Designing a minibinder for a Deinococcus ArsR family regulator

The target is an ArsR family transcriptional regulator from Deinococcus.

Target sequence: MAKRPKRMFPPKSSAVLLCLSLTEQRQSEIYARLTASGHTLRLSQLQQVLDTLTSDGLVVTRRGWRGAYVHRLAEGEAVEVALNEAWAKAEKEQGRNEKSES

Starting binder sequence: NKKPLTEEEKAMLVYHLELYLQEVNYMLEDLRNGDFEMFLIAFKEFKRMLRNFKEREDFDEFVRSMNESERRLYDSIERGFRELEKIAQ

Folding the sequences together gives this model.
Amino acid sequence: MAKRPKRMFPPKSSAVLLCLSLTEQRQSEIYARLTASGHTLRLSQLQQVLDTLTSDGLVVTRRGWRGAYVHRLAEGEAVEVALNEAWAKAEKEQGRNEKSES
Amino acid sequence: NKKPLTEEEKAMLVYHLELYLQEVNYMLEDLRNGDFEMFLIAFKEFKRMLRNFKEREDFDEFVRSMNESERRLYDSIERGFRELEKIAQ
């Protein structure tokens, strides 16, 4: 049932996108980059975001060497648009942090 | 045909285990907070991640290479999985 209060957290897809690259990475490598960038999310949330981005065609996921799953940015206009939106969001958040004072 | 694990590859696999234990603890927290819906979502993803980890071609080599600390870490994850699996049914 919808007994739980409505969740207001947006998915962290923008933050995840900014931690991806055109070279293939394991989930744990992506997680480490997110943590280093100051983002906290659970591993299950990261996996959900990666699944969504793969389904949307923004991430390519494949089973790589030794059977490890790896992820990379897809190529194309959709990815470029998504990255631009992610950068714009990050700049807006940085501006707010710099304003916070007494 | 199986190549021995490099030191870096083993360290990465151990880091994966550390993240899995962290997720087990988060799911236990979900349950303690009464957030059963969040628990089920997280458990579905965790079950898949753990299965994929065990299906790695180098999994048997990794298990054979574990020291006692790494083995305890893995055993803790397996125990956590078993407990959470019972609750998720």
């Amino acid at each position: 049932m919808a007994k739980r209060p409505k969740r207001m957290f947006p998915p962290k897809s923008s933050a995840v996108l900014l931690c991806l690259s055109l070279t293939e990475q394991r989930q744990s490598e992506i997680y480490a980059r997110l943590t280093a960038s100051g983002h906290t999310l659970r591993l299950s949330q990261l996996q959900q975001v990666l699944d969504t981005l793969t389904s949307d065609g923004l991430v390519v996921t494949r089973r790589g060497w030794r059977g490890a799953y790896v992820h990379r940015l897809a190529e194309g206009e959709a990815v470029e648009v998504a990255l631009n939106e992610a950068w714009a969001k990050a700049e807006k958040e940085q501006g707010r942090n710099e304003k916070s004072e007494s | 045909n199986k190549k021995p694990l490099t030191e870096e590859e083993k360290a990465m696999l151990v880091y994966h285990l550390e993240l899995y234990l962290q997720e087990v603890n988060y799911m236990l927290e979900d349950l303690r907070n009464g957030d059963f819906e969040m628990f089920l979502i997280a458990f579905k993803e965790f079950k898949r991640m753990l299965r994929n980890f065990k299906e790695r071609e180098d999994f048997d080599e990794f298990v054979r290479s574990m020291n006692e600390s790494e083995r305890r870490l893995y055993d803790s994850i397996e125990r956590g999985f078993r407990e959470l699996e019972k609750i998720a049914q």

All structures and outcomes here are computed rather than measured, with each change judged by how a model scores the interface.

Trial 1. What happens when the starting binder takes D35→L and N52→E together? Its loop residue D35 has no steady target contact, while N52 in helix 2 rests against target Y69. Result: The pair is far inferior by the score, and the start is retained. No reliable bound arrangement emerges. A charge beside Y69 may be unwelcome, or leucine may unsettle the loop, but the two effects cannot be separated.

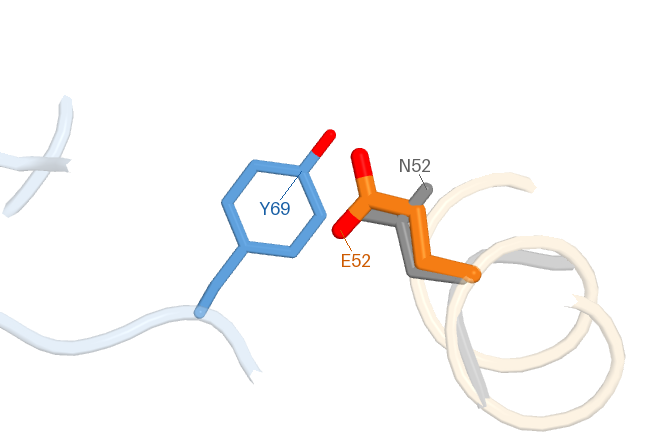
N52→E near target Y69, overlaid on the earlier pose, with the old side chain gray, the new one orange and target residues blue. Dashes in these pictures mark polar contacts in a single prediction; the discussion ignores those that don't recur across predictions.

Trial 2. Binder L19 in helix 1 nestles against target S28, Y31 and L43. How does L19→M fare? Result: It is predicted to be very harmful and is dropped. The binder's placement becomes uncertain. Methionine is also hydrophobic, so the likely issue is shape: its longer, more flexible chain may fit this patch less neatly.

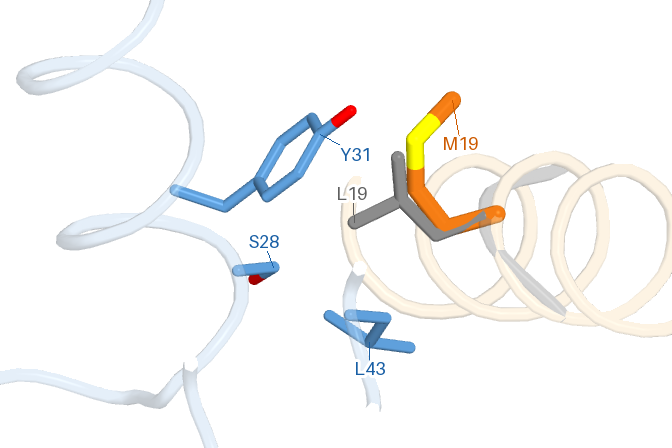
L19→M overlaid on the earlier pose, with target S28, Y31 and L43.

Trial 3. One helical turn away, binder Y15 lies against target S28. What does Y15→L do? Result: The variant is far inferior by the score, so the start remains the best design so far. The model cannot settle on a complex. Leucine may be a poor substitute for the flat ring here, although this does not establish that a ring is required.

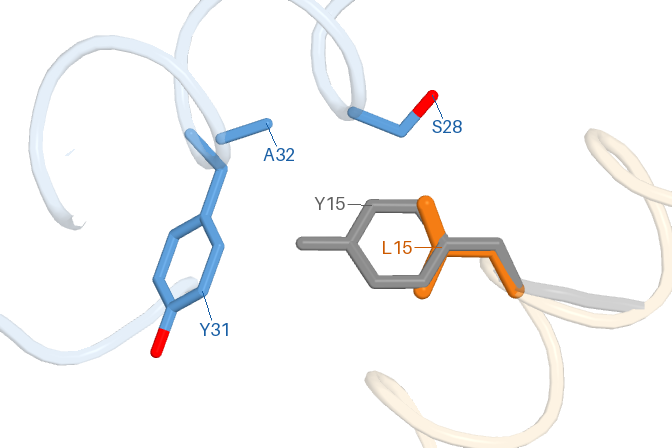
Y15→L overlaid on the earlier pose, with target S28, Y31 and A32.

Trial 4. Binder K3, in the N-terminal loop, grazes target W65 and R66, and binder I41 in helix 2 grazes target Q48. What follows from K3→P with I41→S? Result: The pair is predicted to be helpful, and both changes are carried forward. P3 only brushes R66, and S41 only brushes Q48, so the contacts do not explain the gain. Proline may steady the loop, or serine may suit a polar edge, but neither is tested alone.

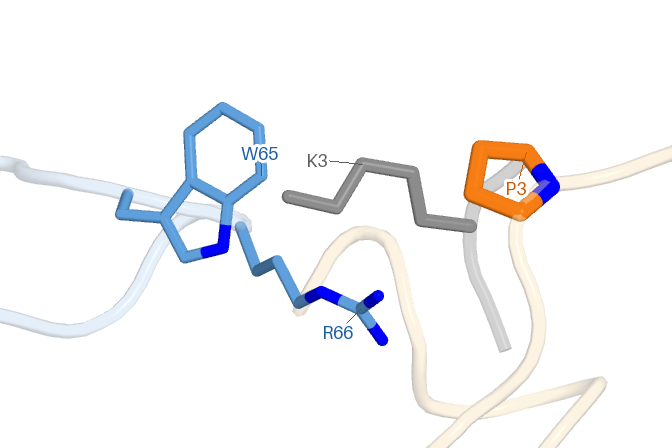
K3→P beside target W65 and R66.

Trial 5. Does L19→I alter how helix 1 meets target S28, Y31 and L43, the residues that the leucine touches? Result: It is predicted to be very harmful, yields no dependable complex, and is discarded. Isoleucine matches leucine in size but branches closer to the backbone. Taken with the methionine variant, this suggests that the patch selects for leucine's shape as well as its hydrophobicity.

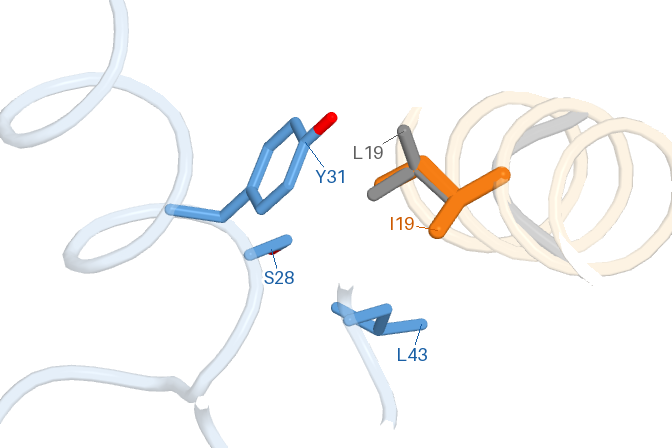
L19→I overlaid on the earlier pose, with target S28, Y31 and L43.

Trial 6. Binder loop residue E57 lies against target R66 and G67 and shares a backbone-to-backbone hydrogen bond with R66. What is the effect of E57→P? Result: By the score it is far inferior, and E57 stays. The bound position is unresolved. Proline lacks an amide hydrogen and restricts the backbone, and either property could disrupt the pairing of these loops.

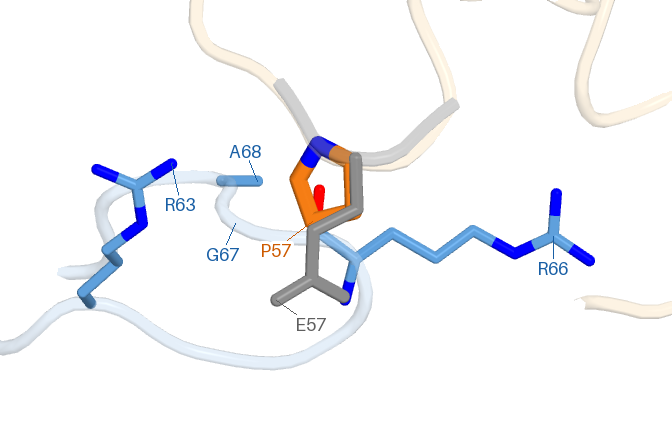
E57→P overlaid on the earlier pose, with target R63, R66, G67 and A68.

Trial 7. Binder E9 in helix 1 forms a salt bridge with target R66, and binder R48 in helix 2 forms one with target D51. How do E9→D and R48→Y fare together? Result: They are predicted to be very harmful, and neither is kept. The model finds no trustworthy placement. Aspartate shortens the reach toward R66, while tyrosine removes the charge facing D51, so either could contribute.

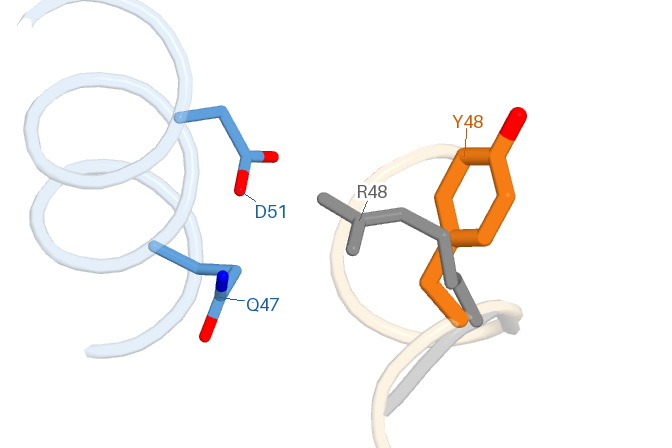
R48→Y overlaid on the earlier pose, with target Q47 and D51.

Trial 8. What comes of Y15→V with E37→K? Binder Y15 rests on target S28, and binder E37 in helix 2 makes a salt bridge with target R4. Result: The pair is predicted to be harmless, but it does not replace the best design so far. V15 only skims S28, and K37 sits near the like charge of target R7. Neither the ring nor that bridge appears essential. The contacts do not explain why valine is tolerated in this pair when leucine alone is not.

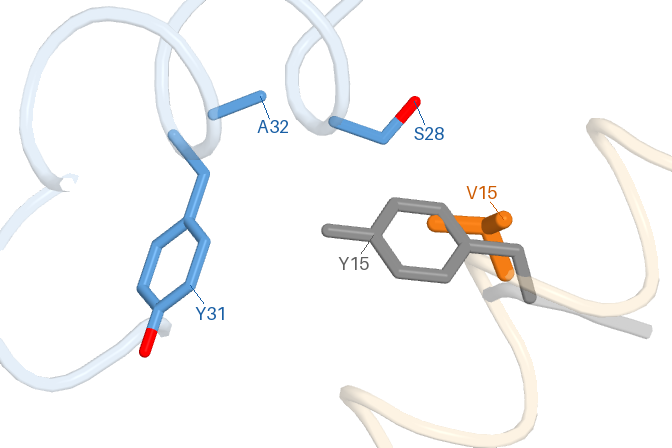
Y15→V beside target S28, Y31 and A32.

Trial 9. Binder R48 pairs with the negative charge of target D51. What does R48→M do on its own? Result: This variant is far inferior by the score and is set aside, with no clear bound arrangement. Methionine keeps a long, flexible chain but has no charge, which points to the salt bridge as the important feature. Its loss could also account for trial 7.

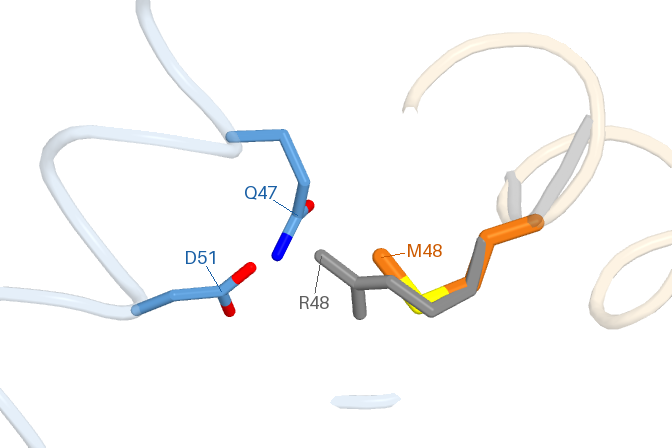
R48→M overlaid on the earlier pose, with target Q47 and D51.

Trial 10. Binder A42 in helix 2 makes only glancing contact with target R42 and S44. How does the design respond to A42→T? Result: The variant is superior by the score and becomes the best design so far. T42 hydrogen-bonds to target R42. Binder M38 now also leans on that arginine, while binder E23 loses its salt bridge to it and gains contact with target L43. The small hydroxyl group probably helps hold the arginine in a favorable position.

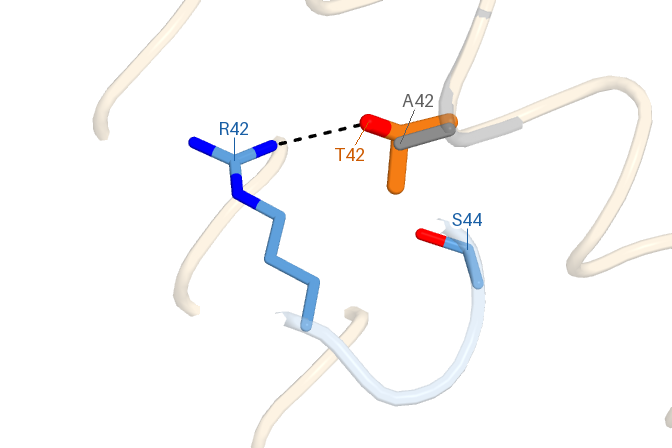
A42→T beside target R42 and S44.

Trial 11. In the best design so far, H16 in helix 1 sits against target S28. What happens with H16→D? Result: The change is predicted to be helpful and is carried forward. D16 forms a salt bridge with target R26 and a hydrogen bond with S28, suggesting that a short acid suits both neighbors. Elsewhere, binder L19 regains contact with S28, and binder E45 gains hydrogen bonding to target Q47.

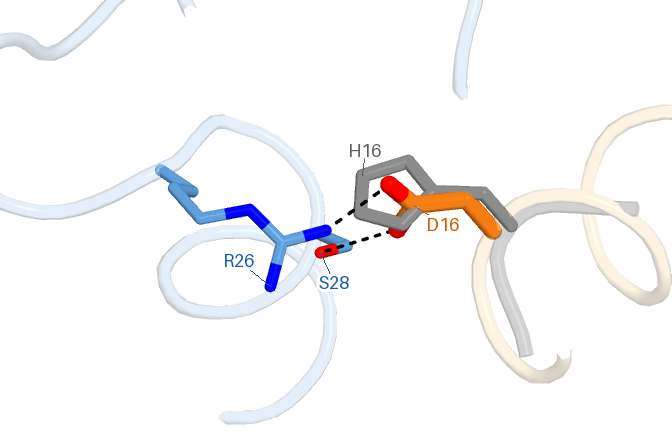
H16→D beside target R26 and S28.

Trial 12. Binder Y20 in helix 1 touches target L43. What does Y20→I do to the design? Result: The two versions are about level by the score, and Y20 stays. I20 has no lasting target contact, so the tyrosine's contribution seems modest, perhaps because binder L19, E23 and M49 also cover L43.

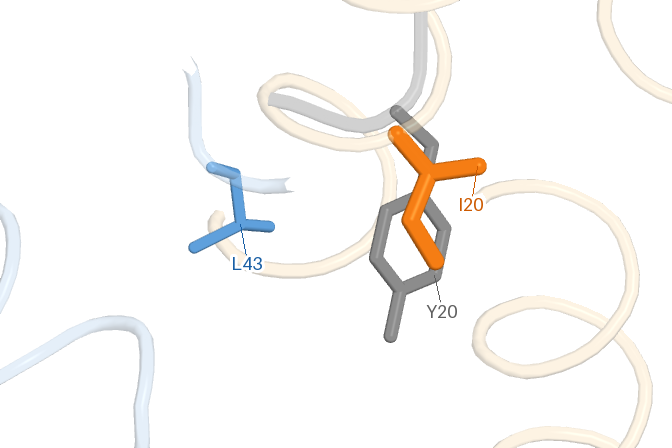
Y20→I beside target L43.

Trial 13. Binder E9 now hydrogen-bonds to target W65 as well as pairing with target R66. How does E9→V compare? Result: It is predicted to be harmless, though it is not adopted. V9 merely brushes R66. Binder E45 loses its hydrogen bonding to target Q47 and binder R48 its contact there, while binder E23 gains contact with target R42. The bridge from E9 may be dispensable because binder E57 and D58 also engage R66.

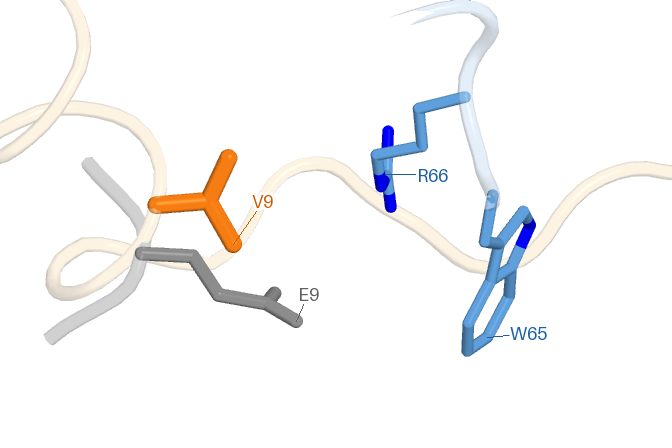
E9→V beside target W65 and R66.

Trial 14. What if E45→R accompanies R48→F in helix 2? Binder E45 touches target S44 and Q48, hydrogen-bonds to Q47 and lies near the like charge of D51. Binder R48 touches Q47 and bridges to D51. Result: The pair is inferior by the score and is dropped. R45 takes over the bridge to D51 and still touches S44 and Q48, but F48 hardly reaches Q47. The hydrogen bonding from position 45 disappears, as does a bond from binder S41 to target Q48. The relocated positive charge may compensate only partly for these losses.

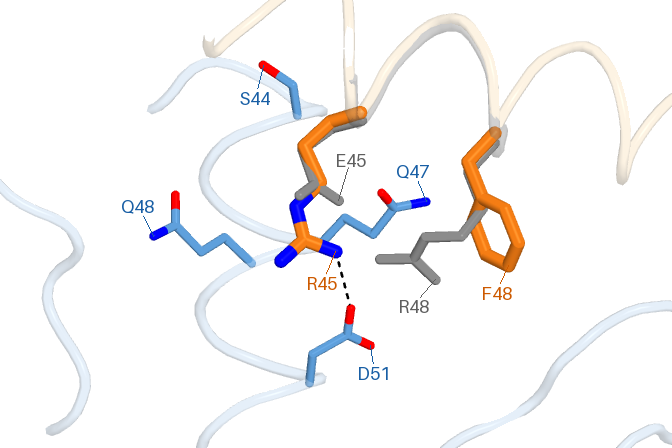
E45→R and R48→F beside target S44, Q47, Q48 and D51.

Trial 15. Binder T42 hydrogen-bonds to target R42, while binder E57 touches target R66 and G67 and pairs with the R66 backbone. What is the outcome of T42→D with E57→P? Result: Together they are predicted to be very harmful, and both are discarded. D42 makes a salt bridge with R42 and a hydrogen bond with target S44, though binder M38 loses contact with R42. P57 still touches R66 but loses the backbone bond and G67. Given trial 6, proline is the likelier cause, and the value of D42 remains unknown.

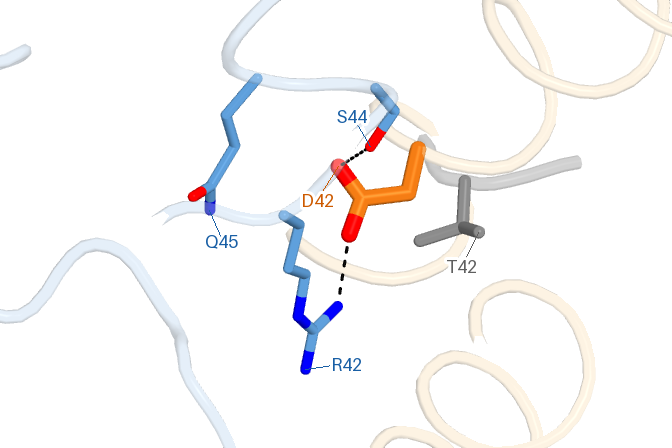
T42→D beside target R42, S44 and Q45.

Trial 16. Binder D30 in helix 1 bridges to target R42, and binder loop residue R56 lies near the like charge of target R26. How do D30→E and R56→K fare? Result: The variant is far inferior by the score and is not kept. E30 preserves the bridge, and K56 remains near R26 while touching target A68. However, binder E23 loses its packing and backbone bond with target S44, and binder M38 parts from R42. The longer acid may displace this network, although the lysine cannot be ruled out.

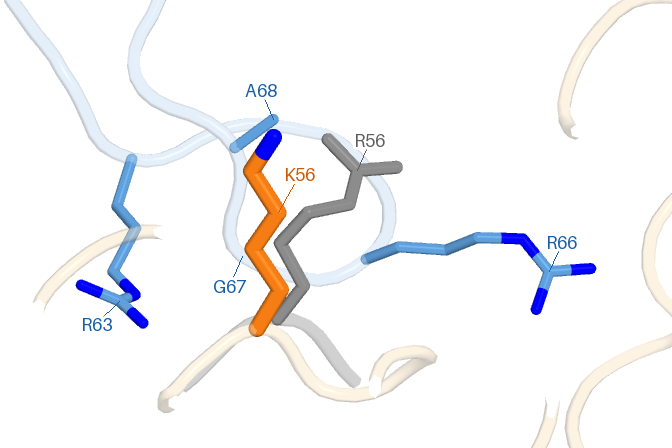
R56→K beside target R63, R66, G67 and A68.

Trial 17. Binder M12 in helix 1 lies along target R26. What does M12→Y bring? Result: The change is predicted to be harmless, and M12 is retained. Y12 rests on the same arginine, so the ring apparently serves about as well as the flexible chain.

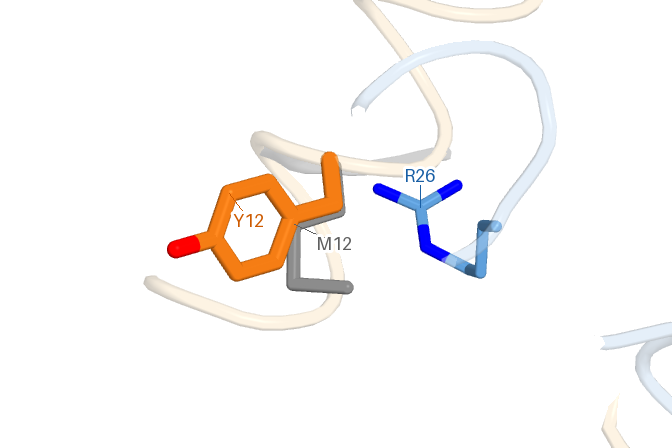
M12→Y beside target R26.

Trial 18. Binder E45 touches target S44 and Q48, hydrogen-bonds to Q47 and sits near the acidic D51. What follows from E45→Y? Result: By the score it is roughly equal, so E45 stays. Y45 lies against S44, Q47 and Q48, but the hydrogen bonding to Q47 is gone. Binder S41 also loses its bond to Q48, and binder M49 its contact with Q47. Added packing and relief of charge repulsion may offset these losses.

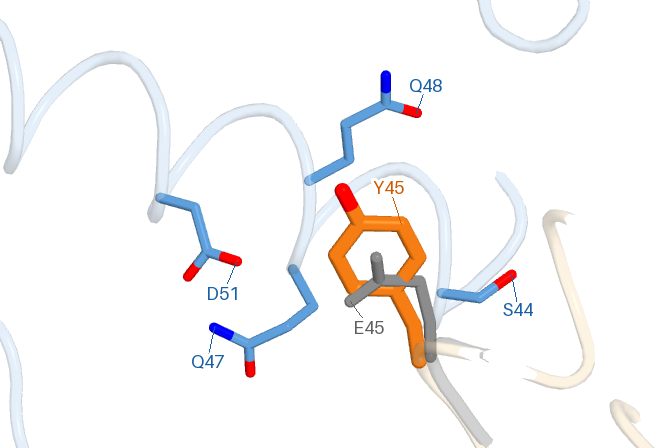
E45→Y beside target S44, Q47, Q48 and D51.

Trial 19. How does the design respond to M12→A, at the binder position that rests on target R26? Result: The change is predicted to be harmless and is not carried forward. A12 scarcely reaches R26. With both tyrosine and alanine tolerated, this contact probably contributes little.

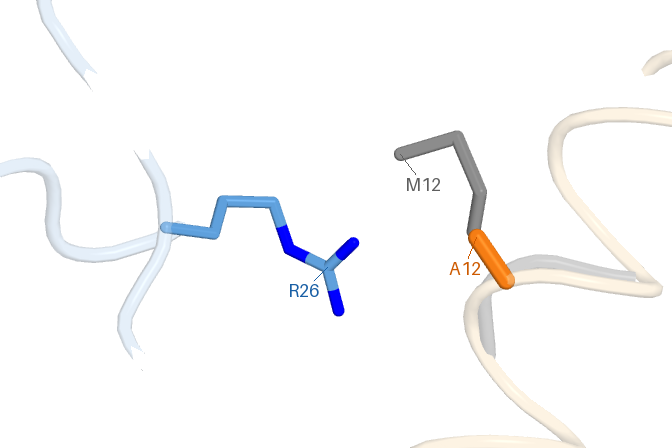
M12→A beside target R26.

The best design overall carries K3→P, H16→D, I41→S and A42→T. It is far superior to the start by the score, and its interface is predicted with confidence.

Final sequence: NKPPLTEEEKAMLVYDLELYLQEVNYMLEDLRNGDFEMFLSTFKEFKRMLRNFKEREDFDEFVRSMNESERRLYDSIERGFRELEKIAQ

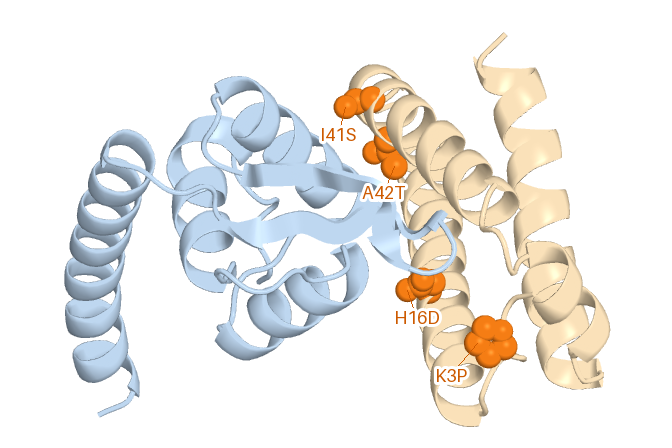
The final complex, with the target pale blue, the binder pale orange and the side chains that differ from the start as orange spheres.

What does this target want from a binder? In helix 1, the predictions favor leucine at 19 against target S28, Y31 and L43, and a short acid at 16 for target R26 and S28. In helix 2, they favor threonine at 42 as a hydrogen-bond partner for target R42, and a positive side chain at 48 facing target D51. Binder position 57 appears to need a backbone that can pair with target R66. Binder P3 and S41 are favored as a pair. The modelled network of binder E23, D30 and M38 around target R42, L43 and S44 also looks worth preserving, though that evidence is indirect.

The predictions tolerate valine at binder position 9, tyrosine or alanine at 12, isoleucine at 20, tyrosine at 45, and valine at 15 together with lysine at 37. They disfavor methionine or isoleucine at 19, leucine at 15, loss of the charge at 48 and proline at 57. They also disfavor D35→L with N52→E, and D30→E with R56→K, even though the latter pair preserves both charges.